Variants of an antibody Fv against a Clostridium KOW domain-containing protein

The target is a KOW domain-containing protein from Clostridium: MKVGDKIWLRKYIGRSGHIIETTIKSIGRKYITVECLPKKKFYIENLQQKDGCGISDFLIRDIKQYVEREKRRKKVNKLLRFNWKRLNADDLEQILNILSNYKEEN

Starting Fv, with heavy (HC) and light (LC) chains each numbered sequentially: VH: EVQLVQSGAEVKKPGSSVKVSCKASGGSLRYSSISWVRQAPGQGLEWMGGIIILIRNTNYAQKFQGRVTITADESTSTAYMELSSLRSEDTAVYYCARFSIRPDADVVSWGQGTLVTVSS VL: NFMLTQPHSVSESPGKTVTISCTRSSGSIRSDDVYWYQQRPGSAPTTVIYRNDQRPSGVPDRFSGSIDSSSNSASLTISGLKTEDEADYYCQSDTDDGTIEVFGGGTKLTVL

Modelled complex:
């Protein structure tokens, strides 16, 4: 990681997160700054915004890996929040067939 | 707690180079920034440069750009500062200081100092 | 590029309180964290304040740090002065992008 390298910013505007492609502007002894937001500091160690609270901005080095992880996370959350009680019997039976391939731990 | 032990005092001739070492014990240098700071006799502290071990990034004070080289060997937990084209005004005590790059750890540790005397 | 200005010397009696100032010449003192180092004669510096107002383990609570945005300065306050506090004190902060470490000129504290 060096000054001038490509990097991505996950920036929040209100509740919305946006991914912005940018470059590393400076590397200090503890913080990184980026060209698109030169006054905002990010920790070198974890790429999190300095002094962040609640929903904070962060930097992403590997955008493809990040997008893949976010896609999987959204799928899991969709399953965890789904109202299973509203499925018809045929759909529930298909799900039970899939689950029957996994042995429960007691 | 990381402790820093520096190499011993050196006497050098003008025009030569010196390489001072700074060895960490009691912890890894991986999540450290090592700064080099010198102090001429009767003078204040003067920053020369530093290295961020994790990403191998170096920053140098403009005054020393071109004469100073800062390196590190993570396998031996040792940082180095090399100053070339020595002059009598480079006579000073040279310190290393370790700064943690972890967000929740921020105490600066100092080495004991290395006296470099430049005389003909 | 900025300077950190400290008084050259300060003095005070044992048991009293002293404040050492550190004024930033341009840009905001709040742009980066301020550190304070103590250097006793013949010794390496040690850290007495980090991140503006935090004390390392082993530093007495009579040492405190503060920031004043209106005067664009940091301060080191030492209460209950002891003779062992006689030392040089340096403030330090980084440039806004964090690439350069700036030291104050130092303050000699005499405890009379």
């Amino acid at each position: 990681m060096k000054v001038g390298d490509k990097i991505w910013l996950r920036k929040y505007i209100g509740r919305s997160g946006h991914i912005i492609e940018t470059t590393i502007k400076s590397i200090g002894r503890k913080y990184i700054t980026v060209e698109c937001l030169p006054k905002k500091k990010f920790y070198i160690e974890n790429l999190q915004q300095k002094d962040g609270c609640g929903i904070s901005d962060f930097l992403i080095r590997d955008i493809k890996q990040y997008v893949e992880r976010e896609k999987r996370r959204k799928k899991v959350n969709k399953l965890l929040r789904f109202n299973w009680k509203r499925l018809n019997a045929d759909d529930l039976e298909q799900i039970l067939n899939i689950l029957s391939n996994y042995k429960e731990e007691n | 707690e990381v402790q820093l032990v520096q190499s011993g005092a050196e006497v050098k001739k003008p025009g030569s180079s010196v390489k001072v070492s700074c060895k960490a014990s009691g912890g890894s240098l991986r999540y450290s920034s090592i700064s080099w700071v010198r102090q001429a006799p009767g003078q204040g502290l003067e920053w020369m440069g530093g290295i961020i071990i994790l990403i191998r990034n170096t920053n140098y004070a403009q005054k020393f750009q071109g004469r100073v080289t800062i390196t590190a060997d993570e396998s031996t937990s040792t940082a180095y500062m090399e100053l070339s084209s020595l002059r009598s005004e480079d006579t000073a005590v040279y310190y290393c200081a370790r700064f943690s790059i972890r967000p929740d750890a921020d105490v600066v540790s100092w080495g004991q100092g290395t006296l470099v005397t430049v005389s003909s | 590029n900025f300077m950190l200005t400290q008084p050259h010397s300060v003095s005070e009696s044992p048991g009293k309180t002293v404040t050492i100032s550190c004024t930033r010449s341009s840009g905001s003192i709040r742009s980066d964290d301020v550190y304070w180092y103590q250097q006793r004669p013949g010794s390496a510096p040690t850290t007495v304040i980090y991140r503006n107002d935090q004390r390392p383990s082993g530093v007495p609570d009579r040492f405190s740090g503060s920031i004043d945005s209106s005067s664009n300065s940091a301060s080191l306050t030492i209460s209950g002065l002891k003779t062992e506090d006689e030392a040089d004190y340096y403030c330090q902060s980084d440039t806004d992008d964090g690439t350069i470490e700036v030291f104050g000129g130092g303050t000699k504290l005499t405890v009379l």

All structures and outcomes here come from computational prediction, and none is measured.

Predicted binding affinity following LC R51Y/D97L turns out far lower. In the starting template, LC Arg51 in CDR-L2 lies near the like-charged target Lys30, and LC Asp97 in CDR-L3 rests against target Ser26. Removing the arginine might relieve repulsion, but the candidate cannot be placed reliably on the target, so contacts do not explain the loss.

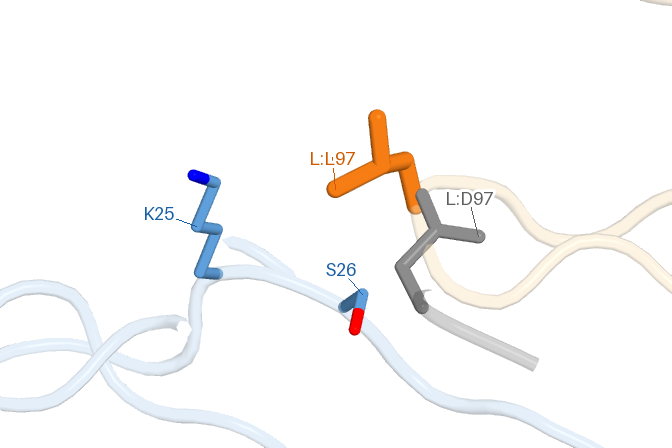
LC D97L is shown near target Lys25 and Ser26, with the old side chain gray, the new one orange and target residues blue. The close-ups each come from a single predicted structure, whose polar contacts are dashed; the discussion ignores those that don't recur across predictions.

As for HC F99L/V108I in CDR-H3, the Fv is predicted to bind better, and this candidate becomes the template. HC Leu99 keeps the phenylalanine's contacts with target Arg29 and Lys30, while HC Ile108 newly grazes Arg29. HC Ser33 gains a hydrogen bond to the Arg29 backbone, the backbones of HC Ser100 and Ala105 bond to Lys30, and LC Arg51 no longer lies near that lysine. The smaller leucine may let the loop settle more closely, although neither mutation is tested alone.

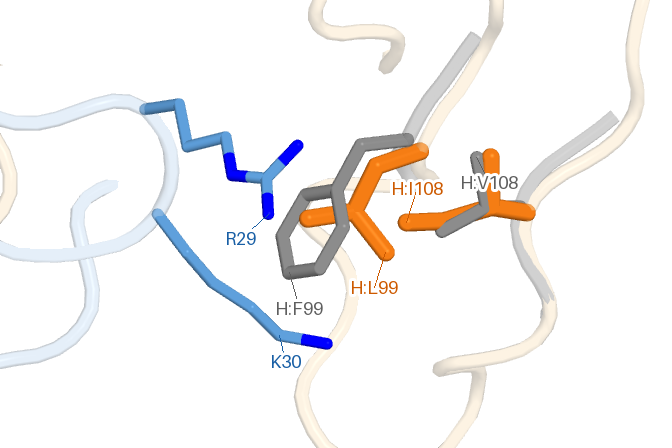
HC F99L/V108I is shown with target Arg29 and Lys30.

HC S33H with LC D97L renders the Fv less potent in predicted binding. HC His33 in CDR-H1 still touches target Arg29 but lacks serine's hydrogen bond to its backbone, and LC Leu97 only brushes target Ser26 and Ile27. Hydrogen bonds from HC Asn59, HC Ser100 and LC Gly98 also disappear, suggesting a wider disturbance of the fit.

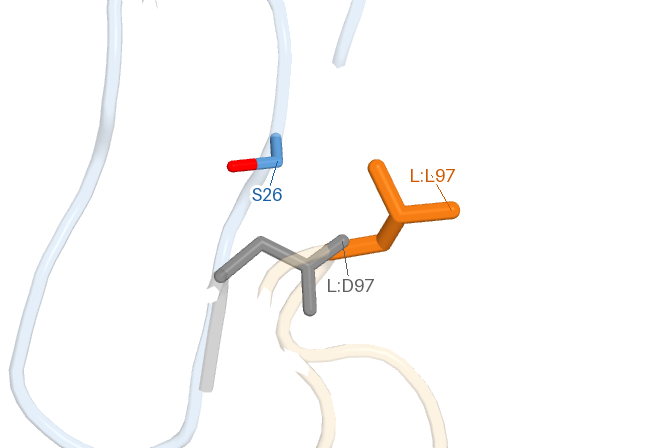
LC D97L is shown beside target Ser26.

Computed affinity following LC D97L/E101I is much lower. In the template, LC Glu101 in CDR-L3 lies against target Arg29 and forms a salt bridge with it. Isoleucine cannot pair with that charge, a plausible cost, but no dependable pose emerges and the share due to LC D97L is unknown.

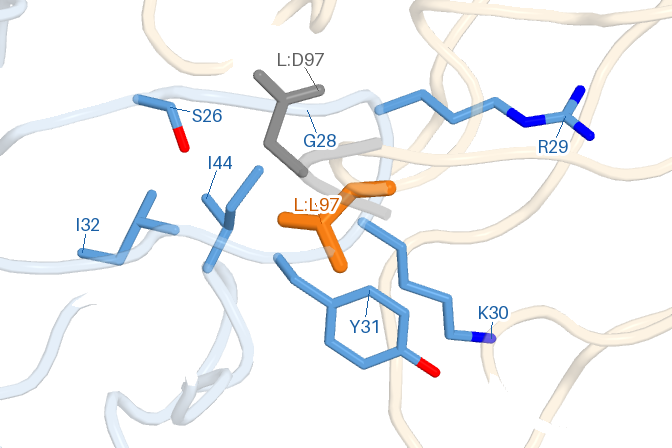
LC D97L is overlaid on the earlier design's pose, near target Ser26, Gly28 and Arg29.

With HC I52E/I108V, the Fv is expected to bind far worse. HC Ile52 in CDR-H2 sits against target Arg29 and Ile44, while the second mutation restores the starting valine at the edge of the contact. The binding geometry is uncertain, but a carboxylate beside the nonpolar Ile44 may be costly to bury.

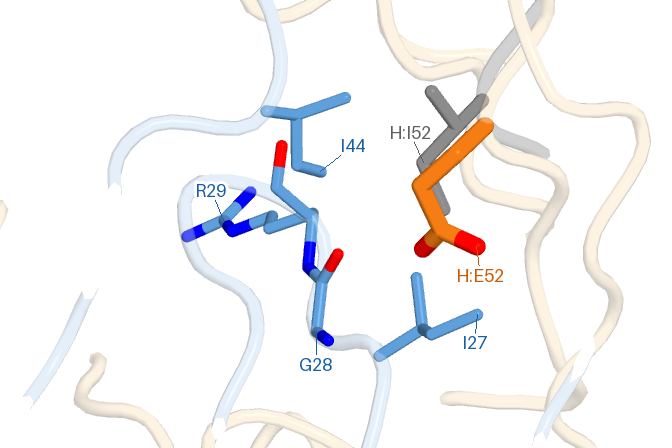
HC I52E is shown among target Ile27, Gly28, Arg29 and Ile44.

HC N59V/I101Q makes the Fv a weaker predicted binder. HC Val59 in CDR-H2 cannot reproduce asparagine's hydrogen bond to the target Ile27 backbone. HC Gln101 in CDR-H3 trades contact with target Glu45 for contact with Ile44 and a bond to the Arg29 backbone. These gains apparently fail to offset the losses, which include the HC Ser33 bond and packing by HC Ile52 and Asn57.

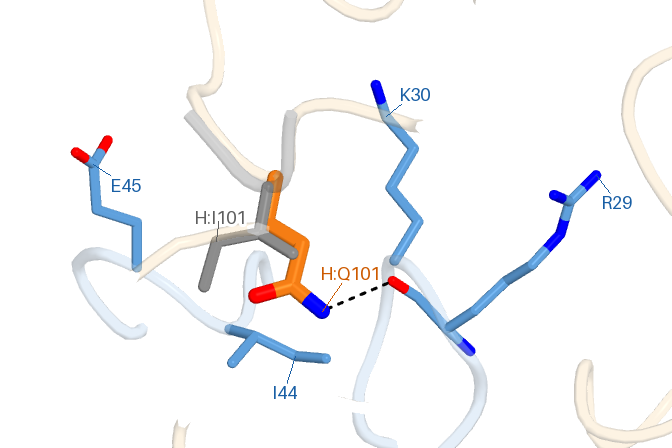
HC I101Q is shown with target Arg29, Lys30, Ile44 and Glu45.

Modelled affinity following HC D106K with LC S31E turns out lower. The charge reversal in CDR-H3 removes the salt bridge from HC Asp106 to target Lys30, and the backbones of HC Ser100 and Arg102 also release that lysine, though LC Asp33 now pairs with it. LC Glu31 in CDR-L1 keeps serine's backbone bond to target Lys41. Disruption around Lys30 is a likely cause, but the mutations are not separated.

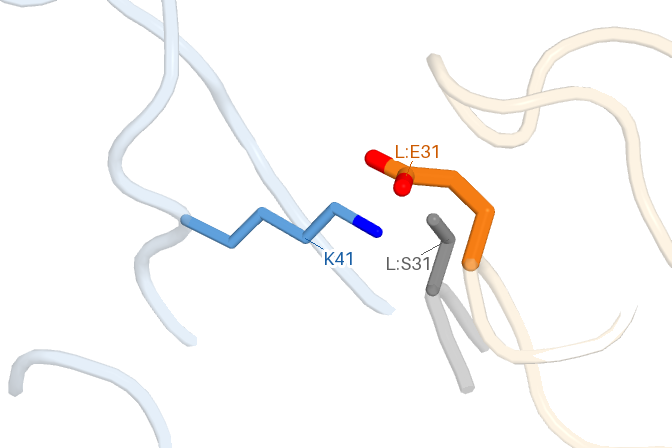
LC S31E is shown beside target Lys41.

As for LC D94Y in CDR-L3, the Fv ends up binding worse in the prediction. Tyrosine lies against target Arg29 where aspartate formed a salt bridge. The arginine gains hydrogen bonds with HC Ser33 and Ser35 but loses its bond to LC Gln92. This single mutation suggests that aromatic packing and neutral partners do not replace a negative charge here.

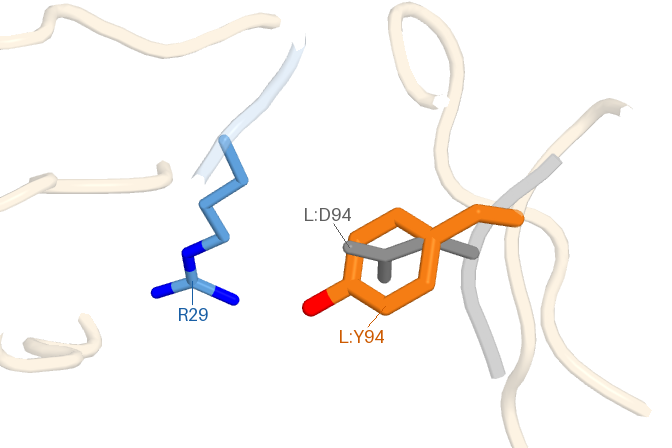
LC D94Y is shown beside target Arg29.

HC L99D with LC E101Y leaves the Fv far less potent in modelled binding. The pair removes both the leucine against target Arg29 and Lys30 and a glutamate that bridges to Arg29. No reliable complex is obtained, so the loss of nonpolar packing and charge pairing remains a tentative explanation.

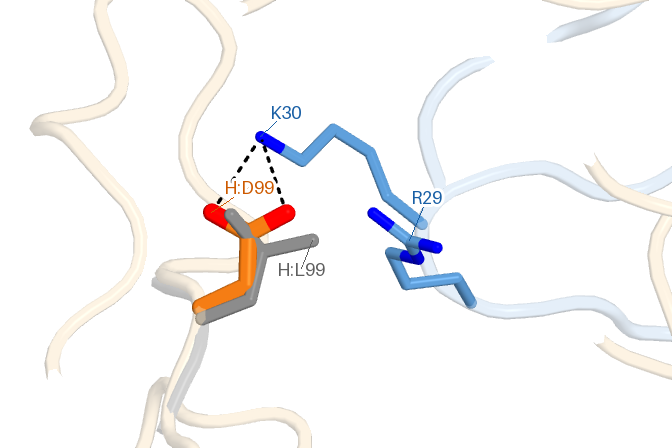
HC L99D is shown with target Arg29 and Lys30.

Expected affinity following HC L99I/S100A is lower. HC Ser100 bonds to target Lys30 through its backbone, which alanine could also do, while isoleucine branches closer to the main chain than HC Leu99. Either change might alter the shape of CDR-H3, but the pose is too uncertain to tell.

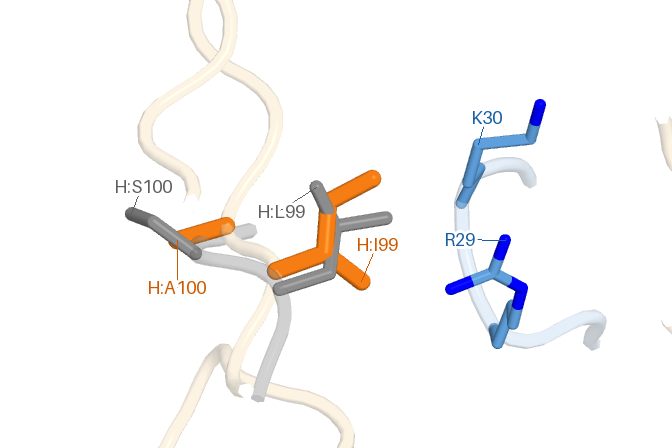
HC L99I/S100A is shown with target Arg29 and Lys30.

With HC R56D/A105D, the Fv is computed to bind better, and both mutations enter the template. HC position 56 in CDR-H2 makes no lasting target contact before or after, and HC Asp105 in CDR-H3 keeps alanine's backbone bond to target Lys30. LC Gly98 loses its backbone bond to target Arg29, so direct contacts do not explain the gain. A more negative Fv may suit this basic patch.

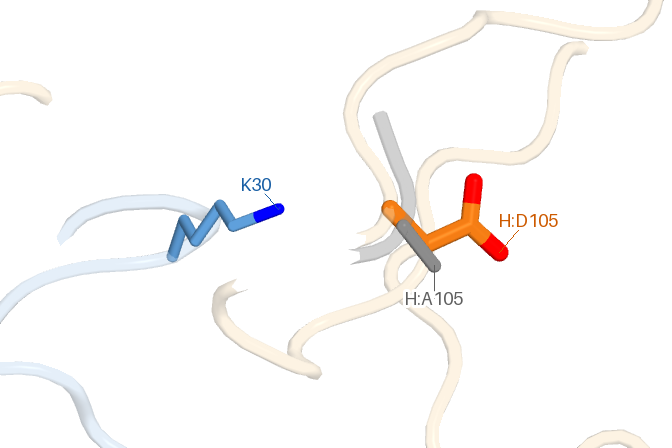
HC A105D is shown beside target Lys30.

HC L99R renders the Fv a much weaker predicted binder. Where leucine contacted both target Arg29 and Lys30, the new arginine touches only Arg29, bringing two positive charges together. HC Ser33 loses its hold on Arg29, and HC Ile52 parts from target Gly28. Repulsion and added length probably both contribute.

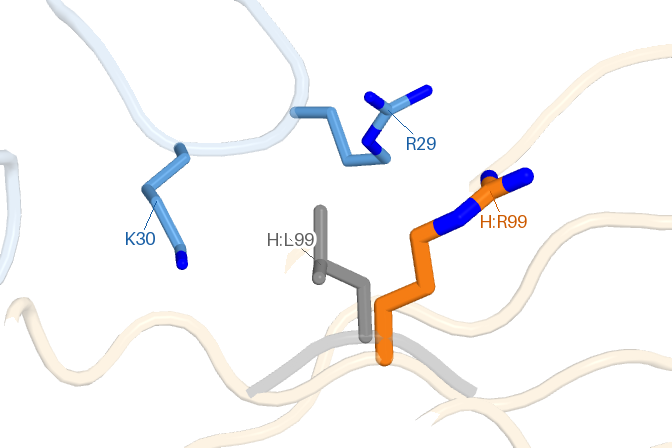
HC L99R is shown with target Arg29 and Lys30.

Predicted affinity following HC I52V turns out higher, and this candidate becomes the template. Valine preserves the contacts with target Arg29 and Ile44 and gives up the one with Gly28. No new interaction accounts for the gain, though a shorter side chain may ease crowding while staying nonpolar.

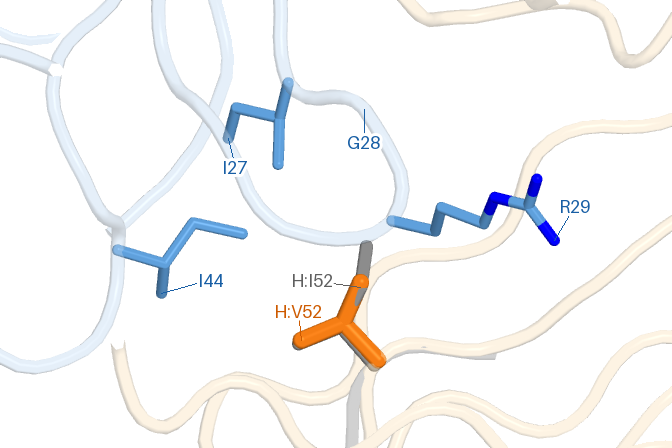
HC I52V is shown among target Ile27, Gly28, Arg29 and Ile44.

As for HC I55L in CDR-H2, the Fv is expected to bind about as well as before, and the template keeps isoleucine. Both isomers cover target Met1, Ile27 and Ile44, suggesting that this nonpolar patch accepts either shape. An added bond from HC Asn57 to the Ile27 backbone brings no evident benefit.

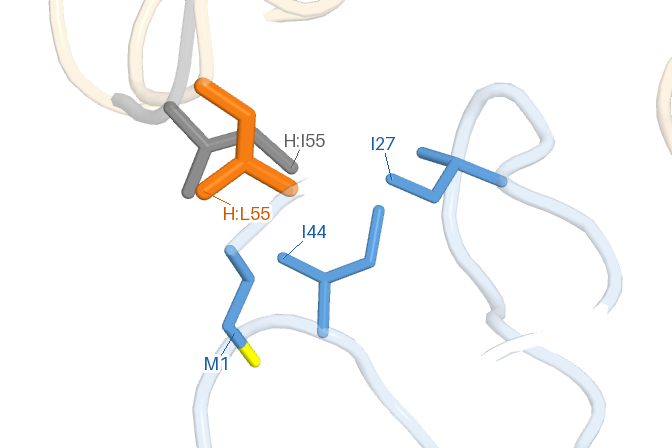
HC I55L is shown with target Met1, Ile27 and Ile44.

HC I53T with LC D32N makes the Fv neither more nor less potent in computed binding, and is not carried forward. HC position 53 in CDR-H2 has no persistent target contact with either residue. In CDR-L1, LC Asn32 replaces aspartate's salt bridge to target Lys41 with a hydrogen bond.

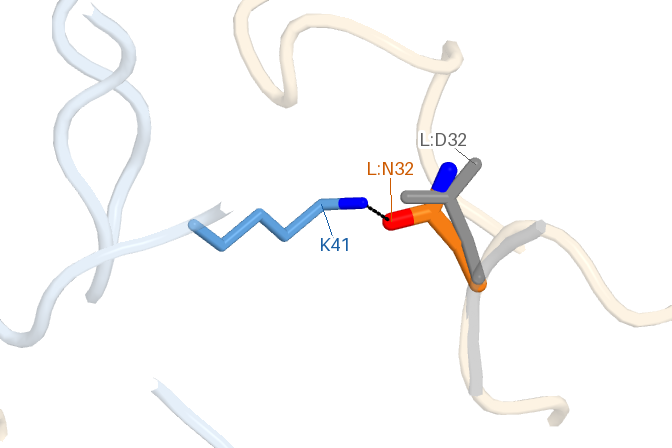
LC D32N is shown beside target Lys41.

Modelled affinity following LC D32N alone is essentially unchanged, and the template stands. The salt bridge to target Lys41 again becomes a hydrogen bond. A neutral polar partner thus appears sufficient here, and HC I53T was probably close to neutral too.

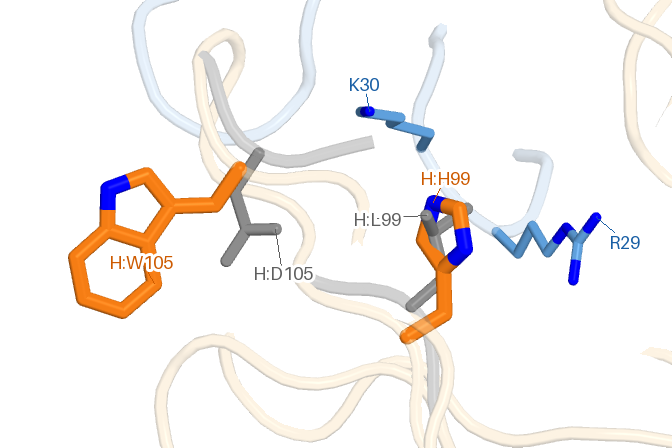
LC D32N is shown with target Lys41.

With HC L99H/D105W, the Fv is predicted to bind far worse. HC His99 retains contact with target Lys30 but loses Arg29, and HC Trp105 merely skims Lys30 in place of a backbone bond. The bonds from HC Ser100 and Arg102 to Lys30 vanish, as does a salt bridge from LC Asp33 to target Lys50. The two ring systems may keep CDR-H3 from closing around Lys30.

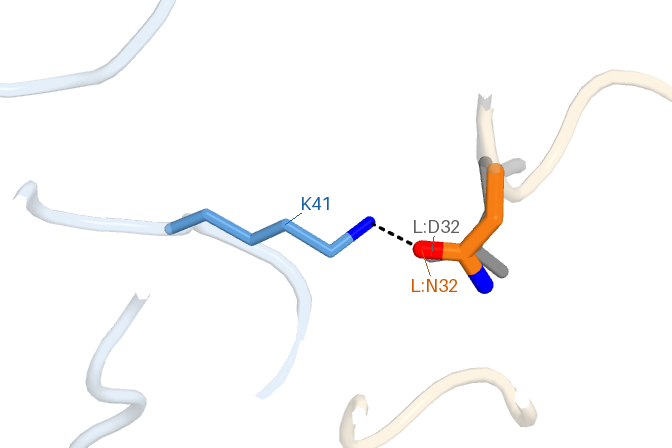
HC L99H/D105W is shown with target Arg29 and Lys30.

HC D105E leaves predicted binding potency about the same and is not adopted. Glutamate keeps both the negative charge and the backbone bond to target Lys30, which probably explains why its extra length matters little.

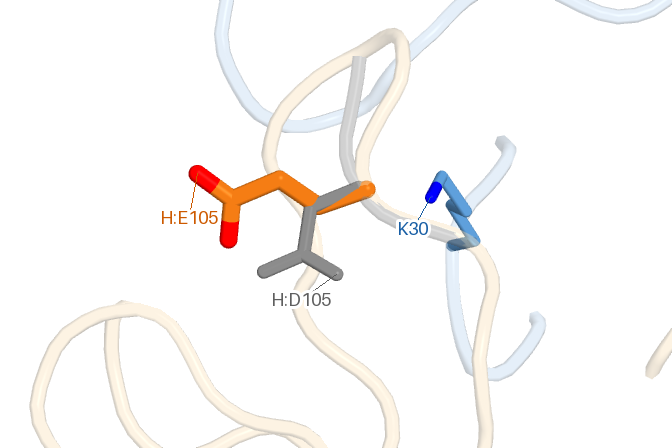
HC D105E is shown beside target Lys30.

The best design overall carries HC I52V/R56D/F99L/A105D/V108I and an unchanged LC. It is predicted to bind far better than the starting Fv, with moderate confidence in the modelled interface.

Final sequence: VH: EVQLVQSGAEVKKPGSSVKVSCKASGGSLRYSSISWVRQAPGQGLEWMGGIVILIDNTNYAQKFQGRVTITADESTSTAYMELSSLRSEDTAVYYCARLSIRPDDDVISWGQGTLVTVSS VL: NFMLTQPHSVSESPGKTVTISCTRSSGSIRSDDVYWYQQRPGSAPTTVIYRNDQRPSGVPDRFSGSIDSSSNSASLTISGLKTEDEADYYCQSDTDDGTIEVFGGGTKLTVL

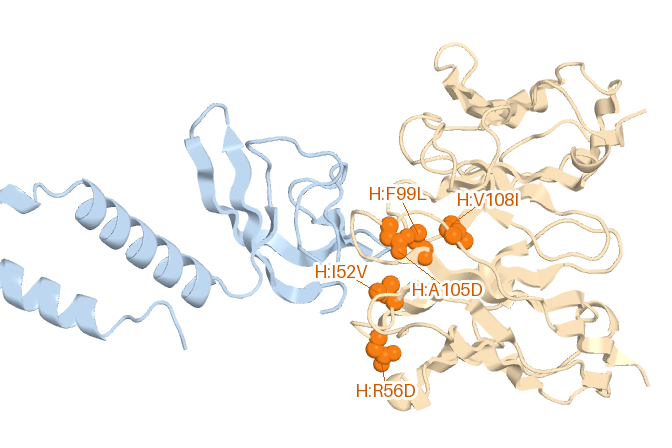
The final complex is shown with the target pale blue, the Fv pale orange and side chains that differ from the start as orange spheres.

The predictions favor an interface built around target Arg29 and Lys30. Arg29 is best served by acidic side chains at LC 94 and 101, with hydrogen bonds from LC Gln92 and the small HC Ser33. Lys30 pairs with HC Asp106 and the backbone at HC 100, 102 and 105. Leucine is preferred at HC 99, which touches both residues; it enters together with HC Ile108. Acidic residues at HC 56 and 105 are favored as a pair, with aspartate or glutamate serving at 105.

Near target Ile44, the predictions favor a compact valine at HC 52 and either isoleucine or leucine at HC 55, while target Lys41 accepts aspartate or asparagine at LC 32. They argue most directly against arginine at HC 99 and tyrosine at LC 94. Paired mutations also caution against charge at HC 52, lysine at HC 106, bulky rings at HC 33 or 105, other replacements of HC Leu99, and loss of HC Asn59, LC Asp97 or LC Glu101.